A protein surface that mixes charged side chains, small hydrophobic patches and exposed backbone sets a binder a chemical problem: it must cover the greasy parts while replacing the water it strips from the polar ones. Here that surface belongs to tRNA(adenine(34)) deaminase from Caldicellulosiruptor, and the binder is a helical miniprotein of 90 residues.

Target sequence: MYIYNVMKKLIDYVSSMEDIPIAAAVLKDGEIISIQKNDSKNAIFHAEILAILDATSKLSTKDLRGCEMVVTKEPCPMCMSAIVLSKVDRLYFGARDFKMGAAESCFKLSQDPNLNHKVEVIGGICEDECKALLKSFFEKRRI

Starting binder: MSSEEYIDEIVELLEGLIPDPKKLGLVLARTVSQPYARSKPVRNALNAVLGGESEEEIAESIQELKEALRKHPEFAEAFAKLVRREAARA

Modelled complex:
């Protein structure tokens, strides 16, 4: 099914990466509009931010209603806030972040009543593969 | 209901959704996201059904999920109730 295939594509996209292996996609009607990865040139160039910027440019809109996002790791508070502000309907993620995860693990910005949009969140898609990707990357850096 | 009866219900409901892959995918994704899907064999079997590219592959993966649930019957009732609820959604 398309969400699994998109997540697998994201994992492959960053599996040979020499930088933090996190990727994000924006989908419209099940079709990929943008695929982006973390860019260490800037502290805020997270995959999710870059994917939203690219998708809004390609669709010539600031509003991503009717779109879905797929991300290999649970968004941090910065990225989850951007996802809510972009009006994305649904977020799928792989690996949970028990330190800073803002979709549902440490914060729940997706359903915050003080925000004027709610994002349905579905975590755990290819979770073990997404976790293994991050673990492998960080283990190499410790040595 | 017994764990085997719940497992049979899960399989029947999911097989009924094979002609509707968008709905089947959403039902499965919501199941995989639940805390009680913490069993790696069950979670991996659910992700295998999500990865099916044809009706035949999906049907085969559902049979593998059935076998994984038989090895972990403690989740069967909760999964059946969730699948039943999500399959009934518009």
């Amino acid at each position: 099914m398309y969400i699994y295939n998109v997540m697998k594509k994201l994992i492959d996209y960053v599996s040979s990466m020499e930088d933090i292996p996190i990727a994000a996609a924006v989908l419209k009607d099940g079709e990929i509009i943008s695929i982006q990865k973390n860019d260490s040139k800037n502290a805020i160039f997270h995959a999710e931010i870059l994917a939203i910027l690219d998708a809004t440019s390609k669709l010539s809109t600031k509003d991503l209603r009717g779109c879905e996002m797929v991300v290999t790791k649970e968004p941090c508070p910065m990225c989850m806030s951007a996802i809510v502000l972009s009006k994305v309907d649904r977020l799928y993620f792989g690996a949970r972040d028990f330190k800073m995860g803002a979709a549902e693990s440490c914060f729940k910005l997706s359903q915050d009543p003080n925000l004027n949009h709610k994002v349905e969140v579905i975590g755990g898609i290819c979770e073990d593969e997404c976790k293994a990707l991050l673990k492998s990357f960080f283990e190499k850096r410790r040595i | 209901m017994s764990s085997e009866e719940y497992i049979d219900e899960i399989v029947e409901l999911l097989e009924g959704l094979i002609p509707d892959p968008k709905k089947l995918g959403l039902v499965l994704a919501r199941t995989v996201s639940q805390p009680y899907a913490r069993s790696k064999p069950v979670r991996n079997a659910l992700n295998a059904v999500l990865g099916g590219e044809s009706e035949e592959e999906i049907a085969e993966s559902i049979q593998e999920l059935k076998e994984a649930l038989r090895k972990h019957p403690e989740f069967a009732e909760a999964f059946a109730k969730l699948v039943r609820r999500e399959a009934a959604r518009a």

Nothing here is measured in a laboratory; the structures and outcomes are all computed predictions. Each design changes residues of the binder and is compared with its parent, the best design up to that point.

Q: In helix 3 of the binder, K40 grazes target D128, while L50 rests against target M1 and Y4 and shares a backbone hydrogen bond with M1. Briefly, what is K40R/L50M predicted to do to binding?

A: Improve it, and this design becomes the parent. R40 forms a salt bridge with D128, and M50 keeps the leucine's contacts while also reaching target I125. Binder S33 and N47 gain hydrogen bonds to the target backbone. The longer reach of both new side chains probably helps, but neither can be credited alone.

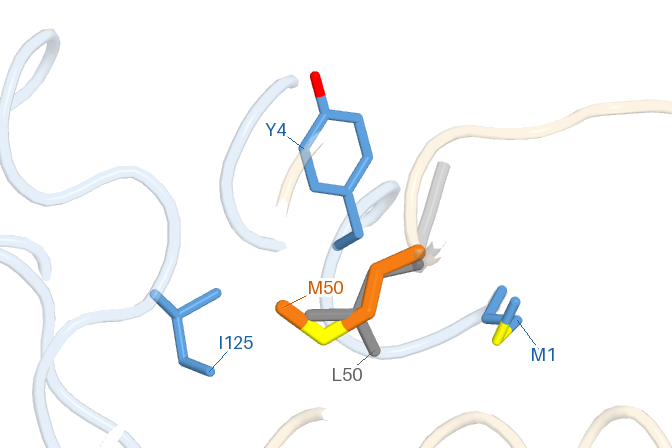
L50M is shown with the old side chain in gray, the new one in orange, and target M1, Y4 and I125 in blue. Throughout, dashed lines are the polar contacts of just the one model drawn; only those that persist from model to model count as bonds in the text.

Q: Binder R40 pairs with target D128, and binder N47 hydrogen-bonds to the backbone of target G124 and C126. What's the verdict on R40Y/N47V?

A: Unfavorable: predicted binding is weaker, and no reliable bound arrangement emerges. Tyrosine has no charge for a salt bridge and valine has no amide for hydrogen bonds, so either loss could be responsible.

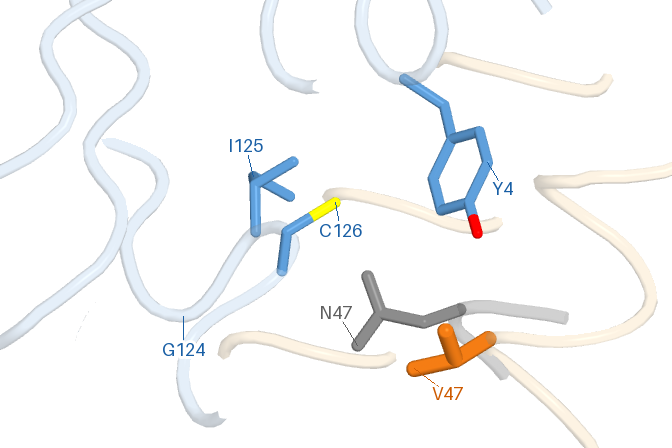
N47V is shown with target Y4, G124, I125 and C126.

Q: S33, in binder helix 2, lies against target I122 and hydrogen-bonds to target R96 and the backbone of G123. N44, in helix 3, only brushes target D128. Does S33N/N44R weaken the interaction?

A: Yes, the modelled interaction weakens, and the binder's placement becomes uncertain. Both replacements are larger and might crowd the interface, though this pair cannot tell us which matters.

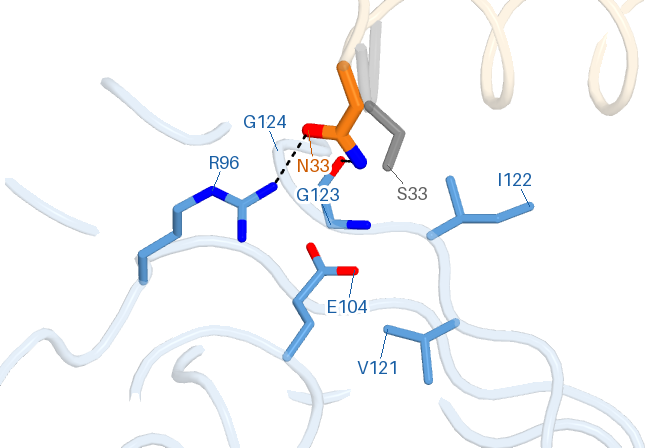
S33N appears among target R96, E104 and V121 through G124.

Q: In binder helix 2, L24 touches target M1. R30 forms a salt bridge with target E120 and leans on I122, close to the target's positive R90. True or false: L24K/R30A would outperform the parent.

A: False, it is predicted to underperform badly, with no dependable model of the complex. Lysine puts a charge at a hydrophobic contact, and alanine gives up both a salt bridge and packing. Either or both may explain the drop.

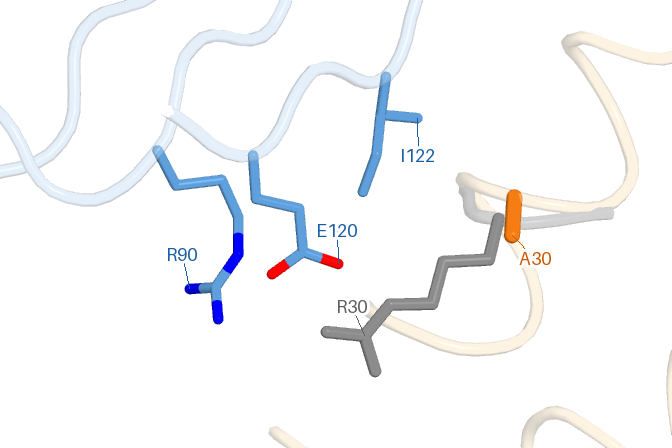
R30A is shown with target R90, E120 and I122.

Q: Binder N44 makes only glancing contact with target D128. True or false: compared with the parent, N44G changes binding very little.

A: False; predicted binding deteriorates, and the binder has no clear position on the target. So faint a contact hardly explains this. Glycine makes a backbone more flexible and may unsettle helix 3, which carries several interface residues.

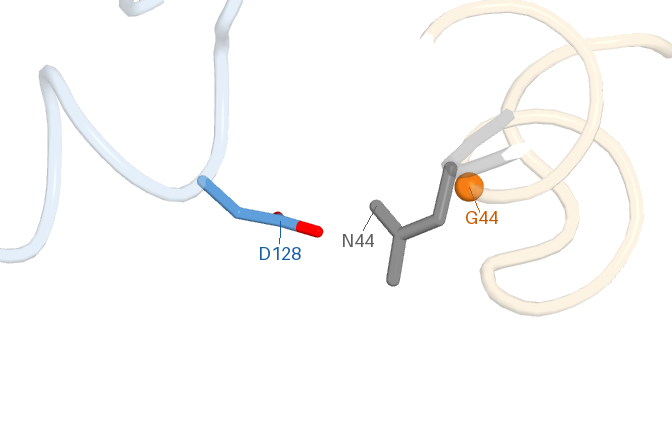
N44G is shown beside target D128.

Q: P21, in binder helix 2, just reaches target M1. Does the P21I design outperform the parent at binding?

A: No, they are predicted to perform alike, so the parent stays. I21 settles against M1, binder R38 meets target R96, and binder N44 hydrogen-bonds to target D128, while binder L26 loses touch with target R90. The gains and the loss may offset each other; added contacts need not make a better design.

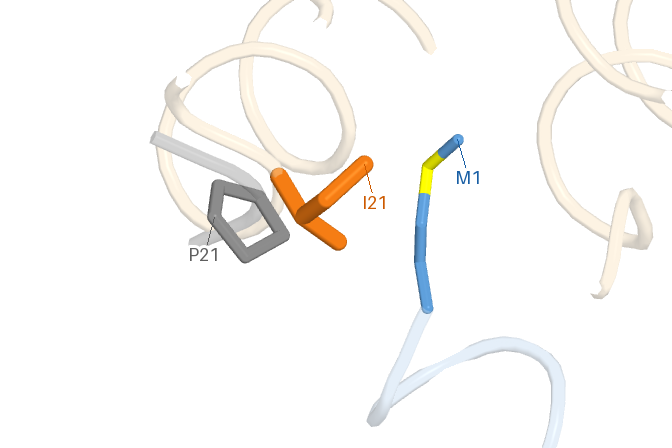
P21I is shown beside target M1.

Q: Binder R30 pairs with target E120 and covers I122, with R90 nearby. Briefly, what does R30V do to binding?

A: Impairs it severely in the prediction, leaving no trustworthy bound structure. This time the change at position 30 stands alone. Valine is hydrophobic but short and uncharged, which suggests that arginine's reach and salt bridge are worth more than any relief from repulsion by R90. The earlier design with alanine fits that reading.

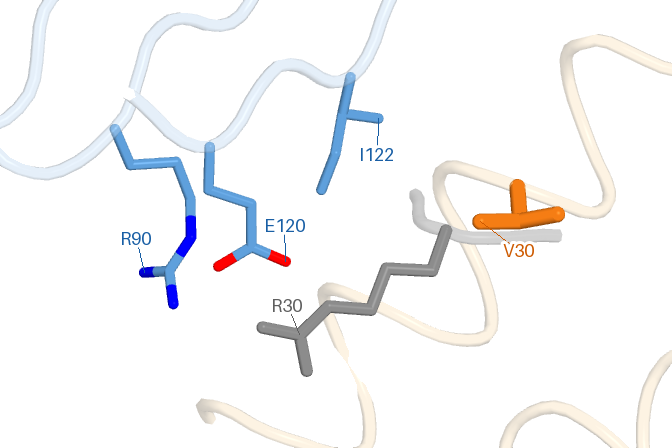
R30V is shown with target R90, E120 and I122.

Q: Y36 sits in the binder loop between helices 2 and 3 and has no lasting contact with the target. What's the verdict on Y36F?

A: Favorable: predicted binding is much stronger, and the change is carried forward. F36 makes no lasting contact either, but binder R38 gains a salt bridge with target E104, and binder N44 a hydrogen bond to target D128. Removing the hydroxyl may let the loop settle in a way that positions its neighbors better.

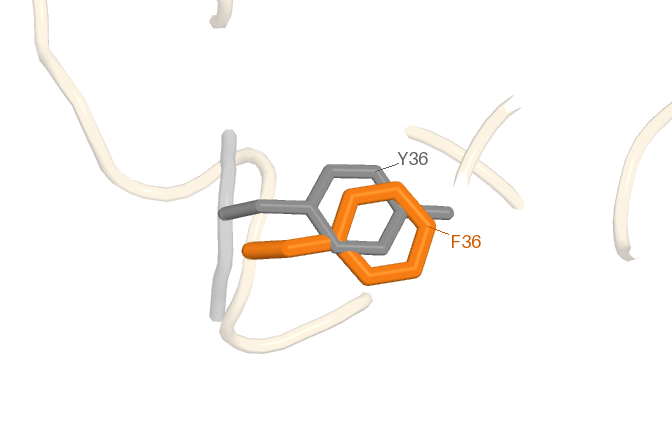
Y36F is shown, with no target residue near enough to draw.

Q: Binder I18, in helix 1, and E67, in helix 4, make no steady contact with the target. Does I18K/E67R weaken the interaction?

A: Yes, the computed interaction weakens sharply. Neither new residue engages the target, yet binder R38 loses its salt bridge to target E104, and binder N47 its bond to target G124. Replacing a hydrophobic residue with a charged one, or reversing a charge, may disturb the fold behind the interface.

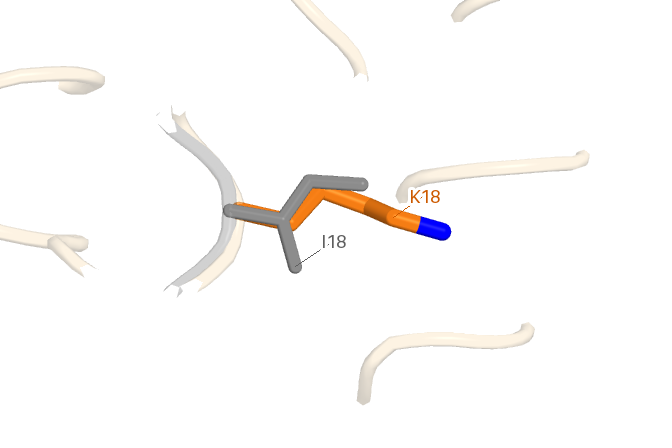
I18K is shown, with no target residue in range.

Q: A68, in binder helix 4, also lacks a steady target contact. True or false: A68V would outperform the parent.

A: True, it is predicted to bind better, and it becomes the new parent. V68 stays off the interface, so the contacts do not explain the gain. Better packing within the binder is one possibility.

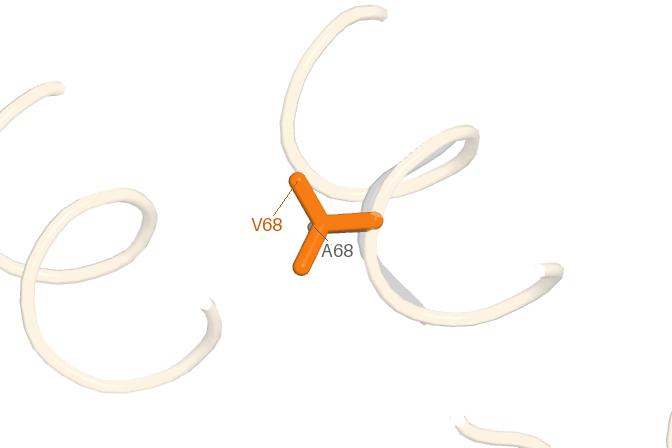
A68V is shown, with no target residue close enough to include.

Q: Binder M50 nestles against target M1, Y4 and I125, with a backbone hydrogen bond to M1. True or false: compared with the parent, M50F changes binding very little.

A: False; predicted binding deteriorates greatly, and the complex can no longer be modelled with confidence. Leucine and methionine are both accommodated here, so the patch probably accepts a flexible, nonaromatic chain more readily than a broad, rigid ring.

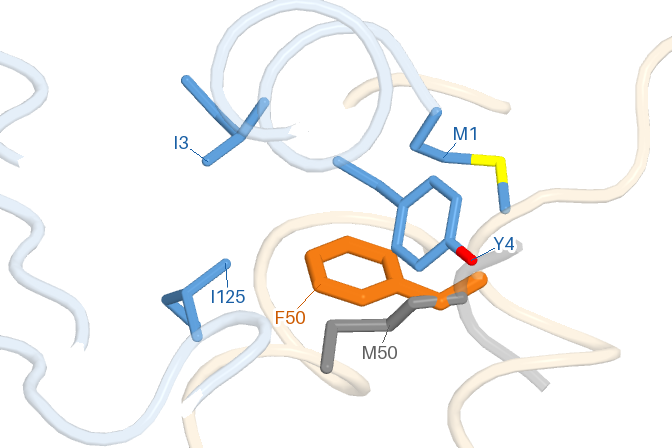
M50F is shown with target M1, I3, Y4 and I125.

Q: In the current parent, binder S33 still contacts target R96, I122 and G123, and binder N44 now hydrogen-bonds to target D128. Does S33N/N44R outperform this parent?

A: No, it is predicted to underperform by a wide margin. N33 hydrogen-bonds to R96 and the backbone of target V121 and G123 while touching I122. R44 forms a salt bridge with D128, and binder K22 meets target Y2. These contacts look attractive and do not account for the loss.

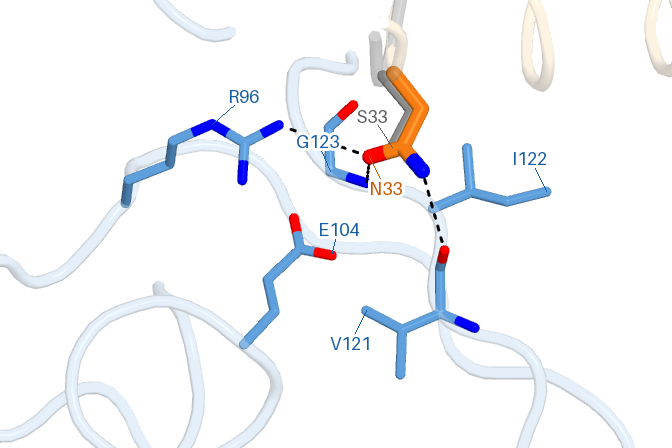
S33N is shown with target R96, E104, V121, I122 and G123.

Q: Binder S61, in helix 4, has no regular partner on the target, whereas S33 sits against target R96, I122 and G123. Briefly, what does S33N/S61K do to binding?

A: Impairs it greatly, by prediction. N33 makes the same contacts as in the previous design, and K61 makes no steady ones. Suspicion falls on the shared asparagine, although a paired change cannot establish that.

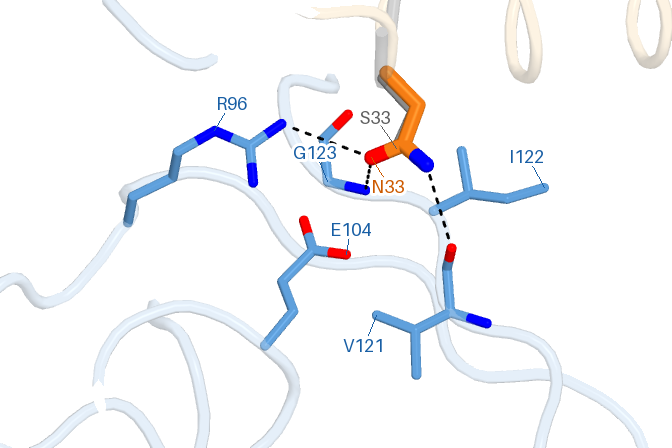
S33N appears beside target R96, E104 and V121 through G123.

Q: Binder S33 bonds to target R96 through its own backbone, bonds to the backbone of G123, and touches I122. What's the verdict on S33N alone?

A: Unfavorable: predicted binding is far weaker, so this change is enough to do the damage. N33 bonds to R96 and G123 but leaves I122. Binder K22, A29 and N47 pick up packing contacts, while binder L28 and R43 lose theirs with target M1 and E127. Other N33 designs keep I122 and still fare badly, so the likelier cause is a larger side chain disturbing how the binder seats itself.

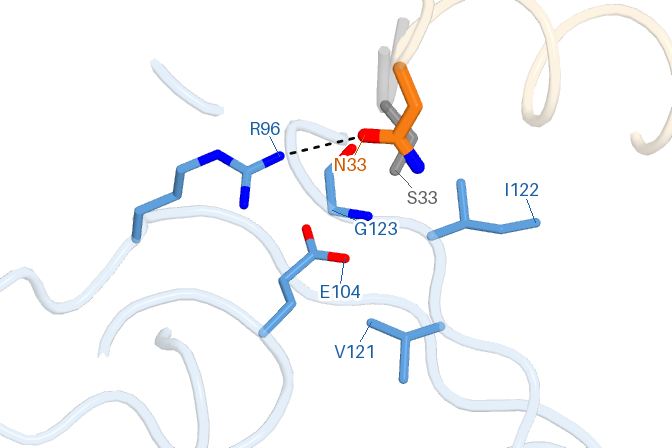
S33N is drawn with target R96, E104, V121, I122 and G123.

Q: Binder L82, in helix 5, has no lasting target contact, and S33 meets target R96, I122 and G123. Does S33N/L82I weaken the interaction?

A: Yes, the modelled interaction is much weaker, with no convincing placement of the binder. S33N alone causes a large loss, so this says little about L82I.

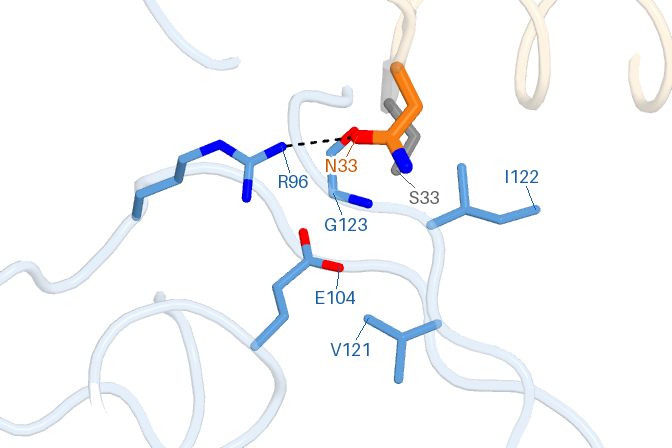
S33N is shown near target R96, E104 and V121 through G123.

Q: Binder K66, in helix 4, does not engage the target, while S33 holds its contacts with target R96, I122 and G123. True or false: S33N/K66R would outperform the parent.

A: False, it is expected to fall far short. N33 touches those same residues and adds a bond to the backbone of target V121, and R66 finds no partner. Swapping one positive residue for another off the interface apparently cannot make up for the asparagine.

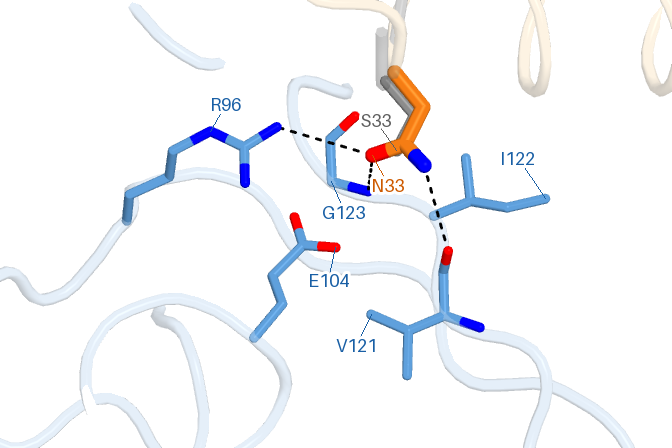
S33N appears with target R96, E104, V121, I122 and G123.

Q: Binder A87, in helix 5, has no steady target contact, unlike S33 with target R96, I122 and G123. True or false: compared with the parent, S33N/A87V changes binding very little.

A: False; computed binding deteriorates steeply, and the bound arrangement is uncertain. The asparagine is again the probable cause, and any effect of V87 cannot be separated from it.

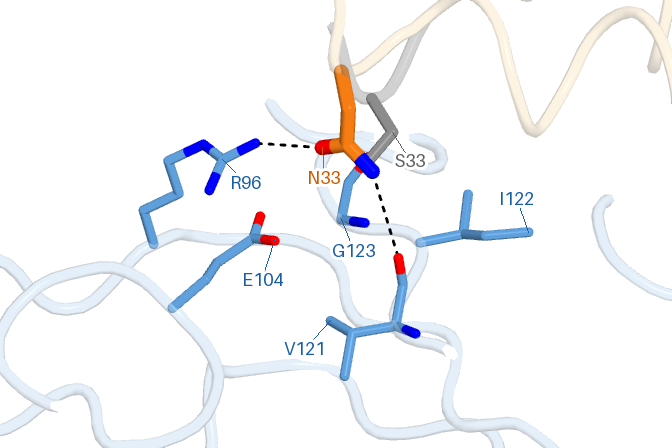
S33N is drawn beside target R96, E104 and V121 through G123.

Q: P73, in binder helix 5, makes no sustained contact with the target. Does the P73A design outperform the parent at binding?

A: No, it is predicted to underperform. A73 also stays off the target, so the contacts offer no explanation. Proline's rigidity may help set the path of this helix.

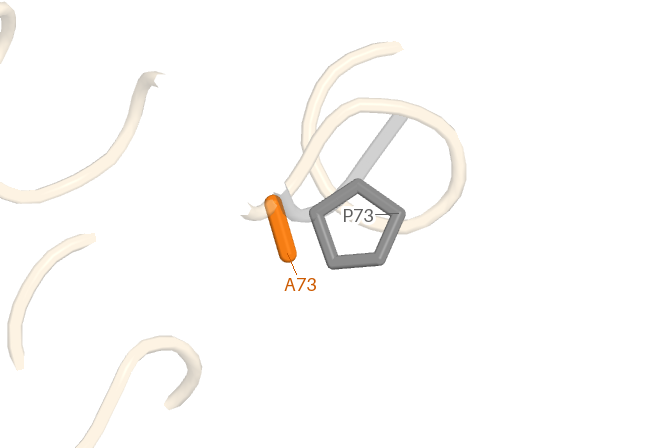
P73A is shown, with no target residue near enough to draw.

The best design overall carries Y36F/K40R/L50M/A68V and is predicted to bind far better than the starting binder.

Final binder: MSSEEYIDEIVELLEGLIPDPKKLGLVLARTVSQPFARSRPVRNALNAVMGGESEEEIAESIQELKEVLRKHPEFAEAFAKLVRREAARA

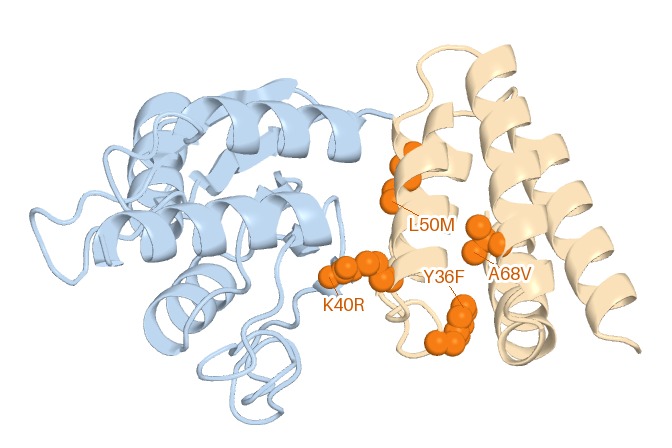
The whole final complex is shown with the target in pale blue, the binder in pale orange, and the side chains that differ from the start as orange spheres.

For this target, the predictions favor an interface carried by binder helices 2 and 3 and the loop between them. Nonpolar side chains at binder L24, L28, M50 and I58 gather around target M1, with the flexible methionine at position 50 extending to Y4 and I125. Long, positive side chains meet the target's acids: binder R30 pairs with E120, R38 with E104, R40 with D128, and R43 with E127 and D128.

Compact polar residues supply hydrogen bonds, with binder S33 and N47 addressing the exposed backbone at target G123, G124 and C126, and binder N44 addressing D128. Away from direct contact, the predictions favor phenylalanine at binder position 36, valine at 68 and proline at 73.

They disfavor enlarging binder S33 to asparagine, shortening R30 to valine, putting glycine at 44, and placing a phenylalanine ring at 50. Lysine in place of I18 or L24, tyrosine at 40, valine at 47 and arginine at 44 or 67 also call for caution, although the evidence against them comes only from paired changes.